# Mutating a nanobody against thiopurine S-methyltransferase

The target is thiopurine S-methyltransferase from Halochromatium salexigens.

Target sequence: MGLYRAGKRESLPRDVRHLAKLLPDGVRSLLITLEYDQSRMKGPPFSVAEREVRTLFEPSFQVETLSVFDALAESPRFRARGLEALSERIYRLQRCARTP

Starting nanobody, numbered sequentially along the chain: EVQLLESGGGLVQPGGSLRLSCAASGRTINNYIMGWFRQAPGKGREFVATIIVRYDVTYYGDSVKGRFTISRDNSKNTAYLQMNSLRAEDTAVYYCAAEELWDDDDDGDDGKAYWGQGTQVTVSS

Here is the predicted structure of the unmutated complex.
């Protein structure tokens, strides 16, 4: 059981493959991401959109969106960097049973 | 930097209750994910519960769901773990952990996790 934050874009596909190999079938984890217009801010932290989360994880995990928060009002540092929208997303990941 | 001090552990009979506290100093907890982990002798560290403090969003390990409740009090800069219906299998050292939710200076790493020293919980007849 783990808590993961997705913030380093270049290693994310490798990290997902690594998790898929290590985690037992049915194990649940919590994933937290930010989503914003990456053309407005370079990061870090980097934007990982829900579509990207599903593309990366759904081959090996069931993905359920648990919460989506409007994080911009609570984040003056990101507002000052020029963002006009920022969401913080929380997903439950459950490792799918492996198919032979 | 945040420093964490756990308290509230002890010896309790099966079916009993304890409340653990994790007092933070150095930084306010509002921008943190806080959690509890436990380690029984000869076993790896097991996730117990977590709270995203800003949103009061909680998640529990399957073995404790329905029996344990994580909460926080921002005015005391403290997270709590209420443990009810305790069982012998809950015997462990319980560690508080904290991790900053986001740090715009880091190039995508998970940030630095801070750990308390641990508090012993023993459930025995």
């Amino acid at each position: 059981m783990g808590l993961y934050r997705a913030g380093k874009r270049e290693s994310l596909p490798r990290d997902v493959r690594h998790l898929a190999k290590l985690l037992p079938d049915g194990v649940r984890s919590l994933l937290i991401t930010l989503e914003y217009d990456q053309s407005r801010m370079k990061g870090p932290p980097f934007s990982v959109a829900e579509r990207e989360v599903r593309t990366l994880f759904e081959p090996s995990f069931q993905v359920e969106t648990l919460s989506v928060f409007d994080a911009l009002a609570e984040s003056p540092r990101f507002r000052a960097r020029g963002l006009e929208a920022l969401s913080e997303r929380i997903y439950r990941l459950q490792r799918c049973a492996r198919t032979p | 930097e945040v420093q964490l001090l756990e308290s509230g552990g002890g010896l309790v009979q099966p079916g009993g209750s304890l409340r653990l506290s994790c007092a933070a100093s150095g930084r306010t907890i509002n921008n943190y994910i806080m959690g509890w982990f436990r380690q029984a002798p000869g076993k790896g560290r097991e996730f117990v519960a977590t709270i995203i403090v800003r949103y009061d969003v909680t998640y529990y390990g399957d073995s404790v769901k329905g029996r344990f409740t994580i909460s926080r009090d921002n005015s005391k800069n403290t997270a709590y773990l209420q443990m009810n219906s305790l069982r012998a299998e809950d015997t462990a050292v319980y560690y508080c952990a904290a991790e900053e939710l986001w740090d715009d200076d880091d190039d995508g790493d998970d940030g630095k996790a801070y750990w308390g020293q641990g508090t012993q919980v023993t459930v025995s007849s």

All structures and binding outcomes here are computed predictions, with no experimental measurements behind them.

## 1. Y59W

The binder's Y59, in CDR2, rests against target M1 and L30. Is Y59W predicted to gain or lose affinity relative to the starting design?

Result: It gains predicted affinity and becomes the reference, against which mutations are made and judged. W59 leaves M1, keeps L30 and reaches target R28, S29 and R92. The larger ring probably covers more of the strand surface.

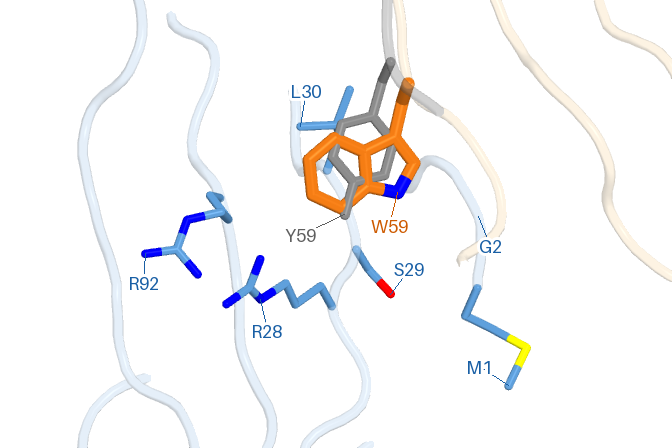
Y59W near target M1, R28, S29, L30 and R92, with the old side chain gray, the new one orange and target residues blue. In every panel, a dashed line is a polar contact in that particular model; the discussion ignores those that don't recur across predictions.

## 2. Y55H

Y55, in CDR2, touches target F69 and hydrogen-bonds to target E88. What does Y55H do to predicted affinity?

Result: It raises it greatly, and this mutant becomes the reference. H55 retains both interactions, adds a hydrogen bond to target S67 and packs against target I90. A compact ring with two polar nitrogens seems well suited to bridging S67 and E88.

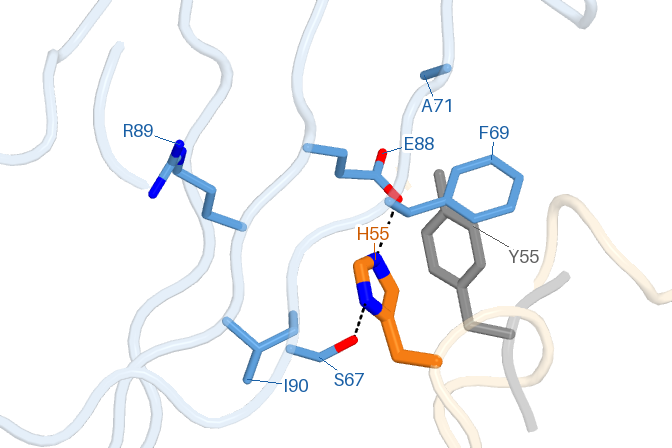
Y55H near target S67, F69, E88 and I90.

## 3. I33D/L101E/G108Q

I33, in CDR1, touches target L3. In CDR3, L101 contacts target I32 and E88 and hydrogen-bonds through its backbone to target R5, while G108 grazes target R9. Does I33D/L101E/G108Q enhance modelled binding?

Result: No, modelled binding is reduced, and the reference stands. D33 forms a salt bridge with R5, but binder E99 and E100 lose their bonds to that arginine. E101 sits near the like-charged E88, and Q108 finds no lasting partner. Repulsion and lost hydrophobic packing may both contribute, though no single mutation can be blamed.

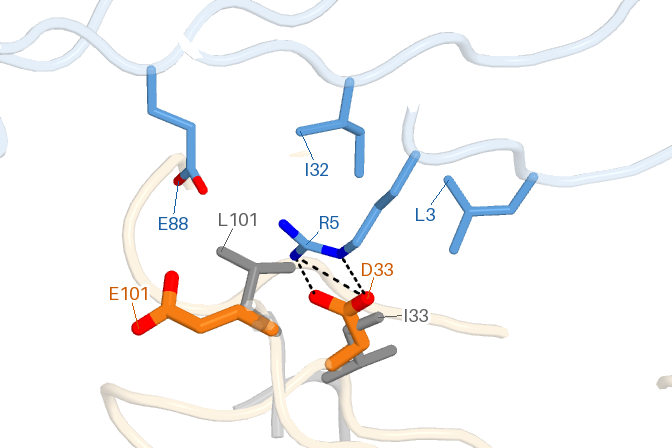
L101E and I33D near target L3, R5, I32 and E88.

## 4. N30R

N30, in CDR1, hydrogen-bonds to E74 in a target loop. How does predicted affinity change with N30R?

Result: It holds about steady, and N30 stays. R30 makes a salt bridge with E74, apparently trading one polar interaction for another of similar worth.

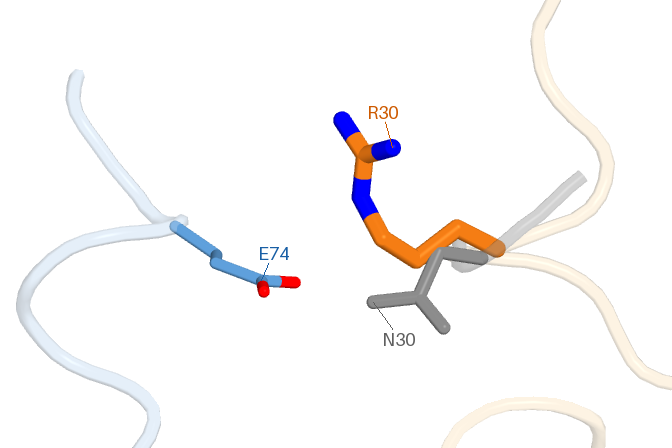
N30R beside target E74.

## 5. R54F

R54, in CDR2, lies against target F69 and forms salt bridges with target E74 and E88. Is R54F expected to hurt binding?

Result: Yes, predicted binding suffers badly, so R54 stays. F54 touches F69 and E74, but both salt bridges vanish, as does binder N30's hydrogen bond. Packing alone seems a poor substitute for a positive charge between two glutamates.

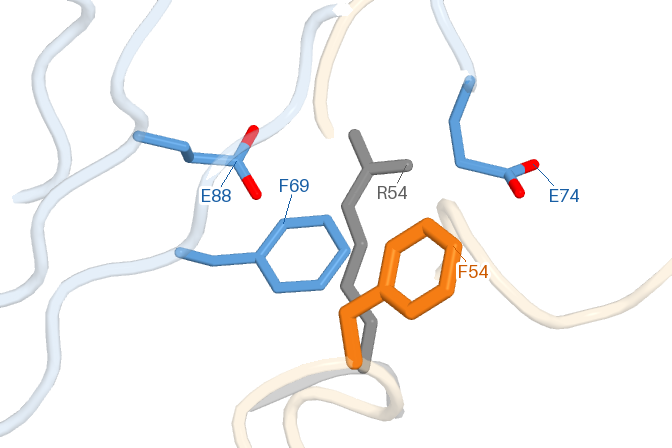
R54F near target F69, E74 and E88.

## 6. H55N

The binder's H55 hydrogen-bonds to target S67 and E88 and also contacts target F69 and I90. Does H55N gain or lose affinity in the model?

Result: It loses predicted affinity, and H55 is kept. N55 preserves both hydrogen bonds and the I90 contact but no longer packs against S67, F69 or E88. This suggests that histidine's ring matters alongside its polar atoms.

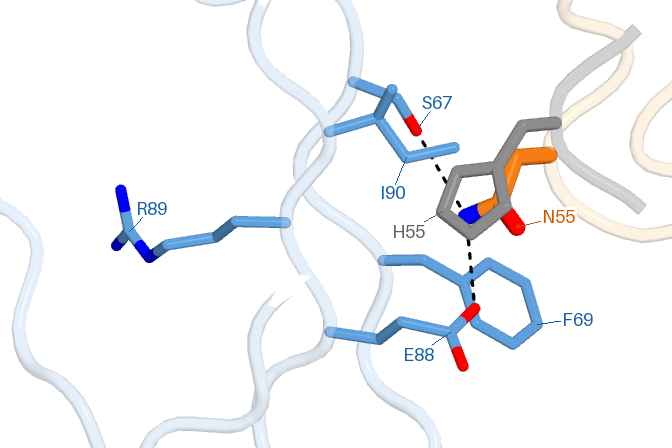
H55N near target S67, F69, E88 and I90.

## 7. H55L/L101I/D104Y

H55 bridges target S67 and E88, L101 touches target R5, I32 and E88, and D104, in CDR3, forms a salt bridge with target R77. What does H55L/L101I/D104Y do to computed affinity?

Result: It lowers it sharply, leaving the reference unchanged. The mutant cannot be placed reliably on the target, so there are no contacts to interpret. Leucine cannot make H55's side-chain hydrogen bonds, but that is only one possible cause.

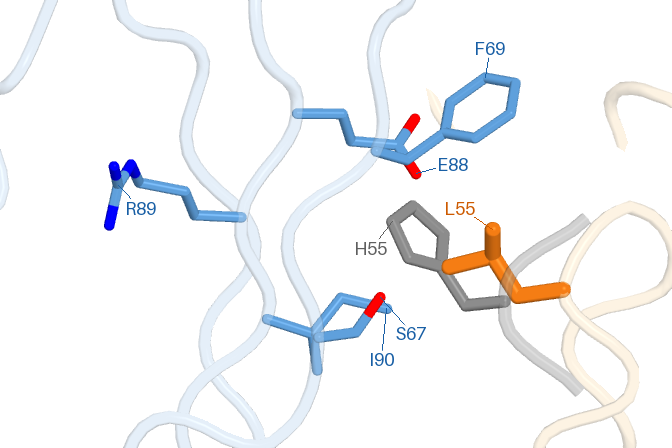
The H55L site near target S67, F69, E88 and I90.

## 8. D104Y

The binder's D104 pairs with R77 on a target helix. Does D104Y alone enhance predicted binding?

Result: No, predicted binding is essentially unaltered, and the mutation is not kept. Y104 packs against target L34, P45 and F78 and makes a backbone hydrogen bond with R77, perhaps offsetting the lost salt bridge. The previous mutant's decline therefore probably involves its other mutations or their combination.

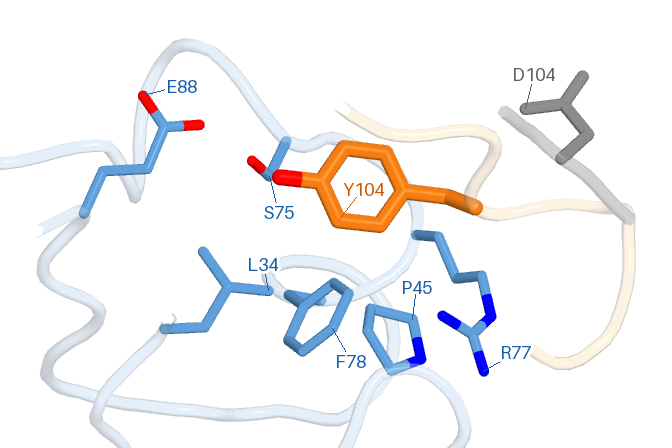
D104Y near target L34, P45, R77 and F78.

## 9. W102V

W102, in CDR3, touches target R5, I32, T33, L34 and P45 and hydrogen-bonds to target E88. What change in predicted affinity follows W102V?

Result: It stays about level, and W102 remains. The binder shifts, with V102 touching target L34, F78 and E88 and binder V57 reaching target L30 and L66. That rearrangement may compensate, though the contacts do not fully explain why losing so large a ring costs so little.

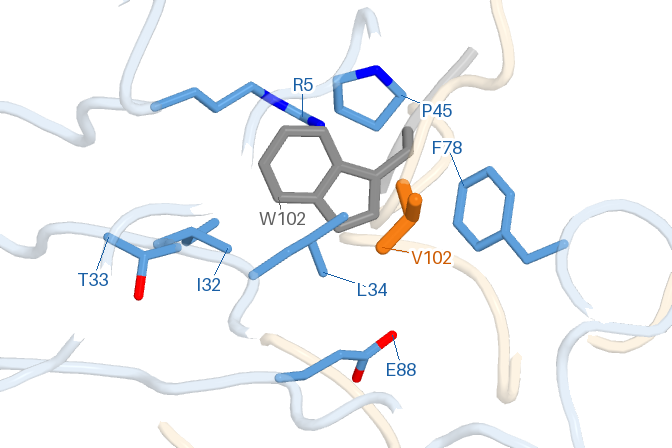
W102V near target R5, I32, L34, P45, F78 and E88.

## 10. N31Q/V57R/L101G

N31, in CDR1, only brushes target E74. V57, in CDR2, rests on target I90, and L101 contacts target R5, I32 and E88. Would N31Q/V57R/L101G be expected to hurt binding?

Result: Yes, predicted binding suffers severely, and none of these is kept. The binder moves: Q31 has no stable contact, R57 merely skims target L66 and S67, and G101 scarcely reaches R5. Losing two hydrophobic side chains is a plausible cause, but the individual effects cannot be separated.

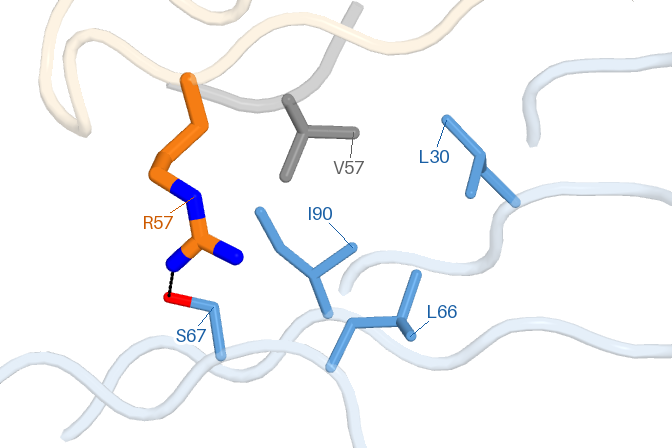
V57R near target L30, L66, S67 and I90.

## 11. N31Y/L101H/D104I

N31 grazes target E74, L101 contacts target R5, I32 and E88, and D104 pairs with target R77. Is N31Y/L101H/D104I predicted to gain or lose affinity?

Result: It gains predicted affinity, and all three mutations enter the reference. Y31 packs against E74. H101 keeps leucine's contacts and adds a hydrogen bond to E88. I104 gives up the salt bridge but nestles among target M41, P45, R77, F78 and R81, with a backbone hydrogen bond to R81. Each could help, so the credit belongs to the set.

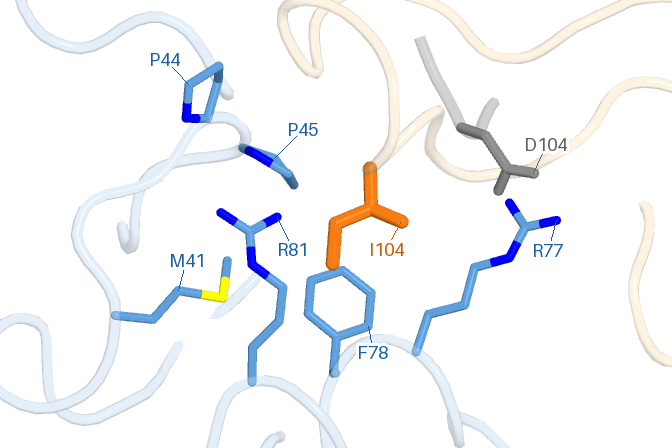
D104I near target M41, P45, R77, F78 and R81.

## 12. N30R

The binder's N30 still hydrogen-bonds to target E74, now with Y31 as its neighbor. What does N30R do to predicted affinity in this reference?

Result: It lowers it greatly, so N30 stays. R30 again pairs with E74, but binder R54 loses its salt bridge to target E88, and binder V57 and H101 lose contact with target L30 and I32, respectively. With Y31 also against E74, a second arginine may crowd the site. A mutation that is neutral in one background can be costly in another.

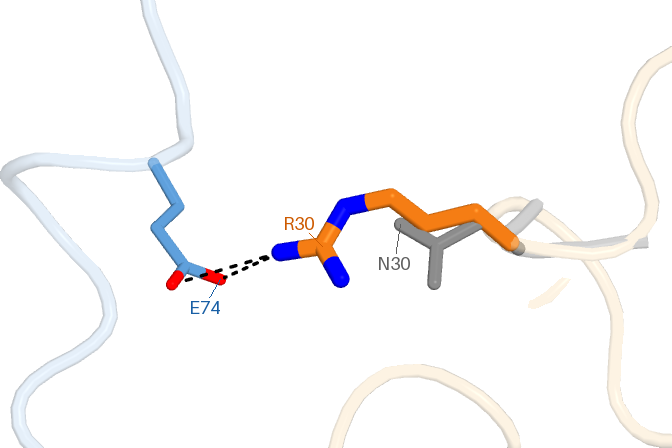
N30R beside target E74, with the old binder laid onto the new pose.

## 13. H101T

The binder's H101 packs against target I32 and hydrogen-bonds to target E88 and, through its backbone, target R5. Does H101T enhance modelled binding?

Result: No, it reduces modelled binding, and H101 is retained. T101 keeps the R5 and I32 interactions but loses both packing and hydrogen bonding with E88. Threonine is probably too short to reach it.

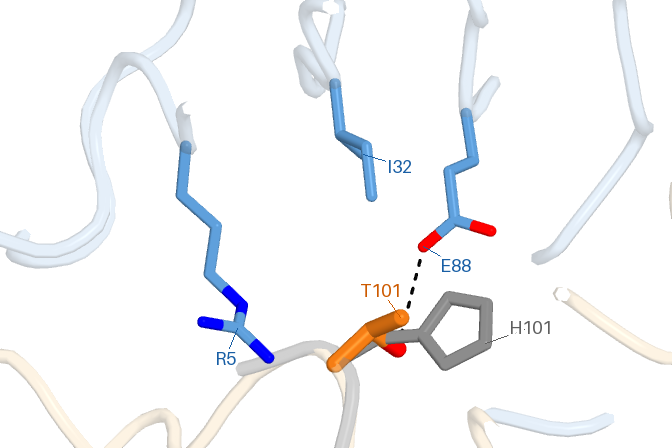
H101T near target R5, I32 and E88.

## 14. V57I

The binder's V57 now sits against target L30, L66 and I90. How does predicted affinity respond to V57I?

Result: It falls steeply, and V57 stays. I57 loses all three contacts and touches target F69 instead. One extra carbon seems to be more than this snug hydrophobic site accommodates.

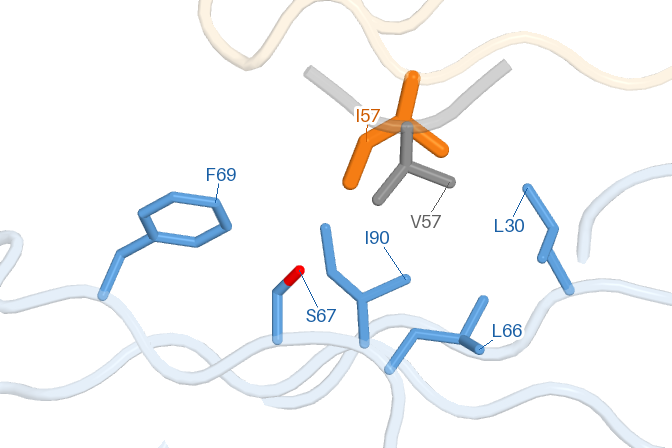
V57I near target L30, L66, F69 and I90.

## 15. W59Y

The binder's W59 covers target R28, S29 and L30. Is restoring the original tyrosine with W59Y expected to hurt binding?

Result: Yes, predicted binding suffers greatly, so W59 is kept. Y59 touches only target L30 and L66. Binder R54 also loses its salt bridge to target E88, and binder H55 its hydrogen bond to target S67. Tryptophan may help position the whole of CDR2.

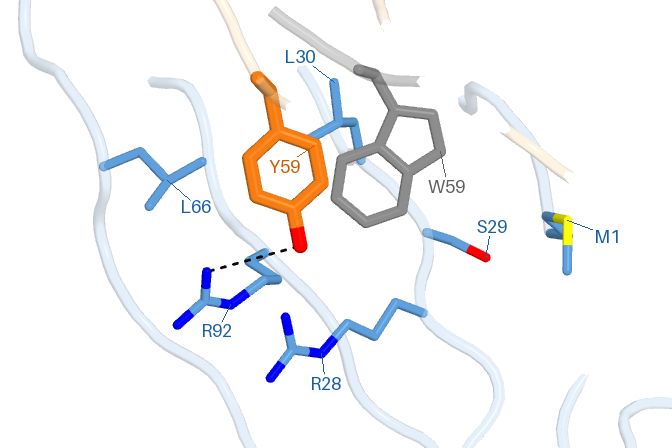
W59Y near target R28, S29, L30 and L66.

## 16. H55Y

H55 hydrogen-bonds to target S67 and E88 while contacting target F69 and I90. Does the reversion H55Y gain or lose predicted affinity?

Result: It loses a great deal, and H55 stays. Y55 keeps F69 and E88 but misses S67 and I90, and binder R54 loses its salt bridge to target E74. As in the second mutant, the smaller ring appears to fit this site better.

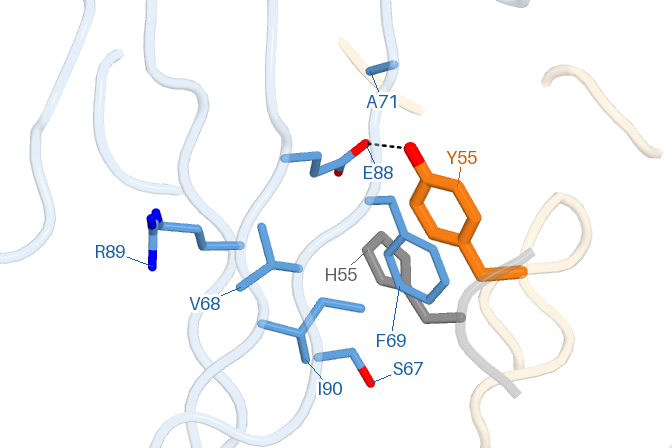
H55Y near target S67, F69, E88 and I90.

## 17. I33L

The binder's I33 packs against target L3. What does I33L do to computed affinity?

Result: It lowers it sharply, and I33 remains. L33 still touches L3, so the local contact does not explain the drop. Binder H101, however, loses its backbone bond to target R5 and its contact with target I32. Isoleucine's shape may help hold CDR3 in place.

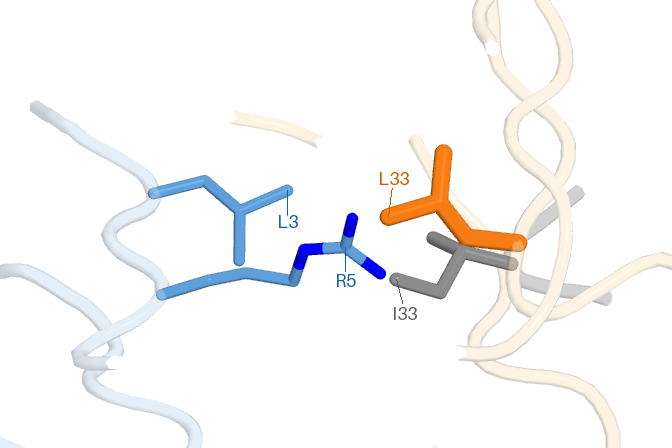
I33L near target L3 and R5.

## The best design

The eleventh mutant is the best overall. It carries N31Y/Y55H/Y59W/L101H/D104I, has a confidently modelled interface and is predicted to bind far better than the starting nanobody.

Final sequence: EVQLLESGGGLVQPGGSLRLSCAASGRTINYYIMGWFRQAPGKGREFVATIIVRHDVTWYGDSVKGRFTISRDNSKNTAYLQMNSLRAEDTAVYYCAAEEHWDIDDDGDDGKAYWGQGTQVTVSS

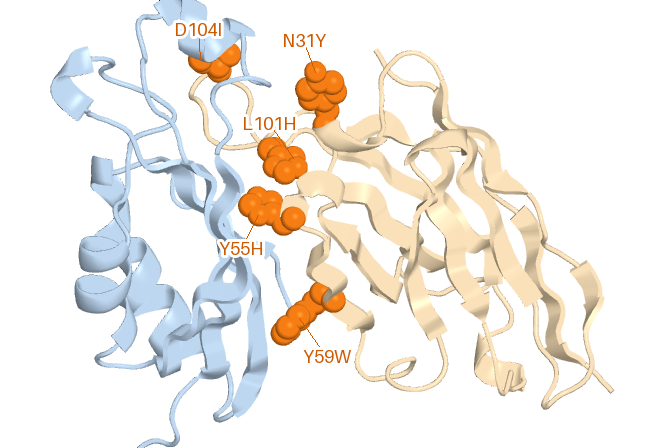
The whole final complex, with the target pale blue, the binder pale orange and side chains that differ from the start shown as orange spheres.

## What this target wants from a binder

The predictions favor a closely fitted CDR2 on the target's strands. Binder position 54 needs a positive side chain between target E74 and E88. Position 55 does best with histidine, which combines ring packing with hydrogen bonds to target S67 and E88. Position 57 suits a small hydrophobic valine, and position 59 a broad tryptophan over target R28 to L30.

In CDR3, the models favor histidine at 101, reaching target E88, while binder E99, E100 and D110 engage target R5. Position 104 accepts a hydrophobic side chain near target P45 and F78, although isoleucine's benefit appears only alongside Y31 and H101. W102 makes broad contacts yet tolerates valine in the one background tested. In CDR1, the predictions favor keeping N30 and I33.

They argue against removing the charge at binder position 54, enlarging 57, shrinking 59 or combining R30 with the final mutations, and more tentatively against placing an acid near target E88. An added salt bridge does not guarantee a predicted gain, and even swaps as conservative as V57I and I33L can be costly.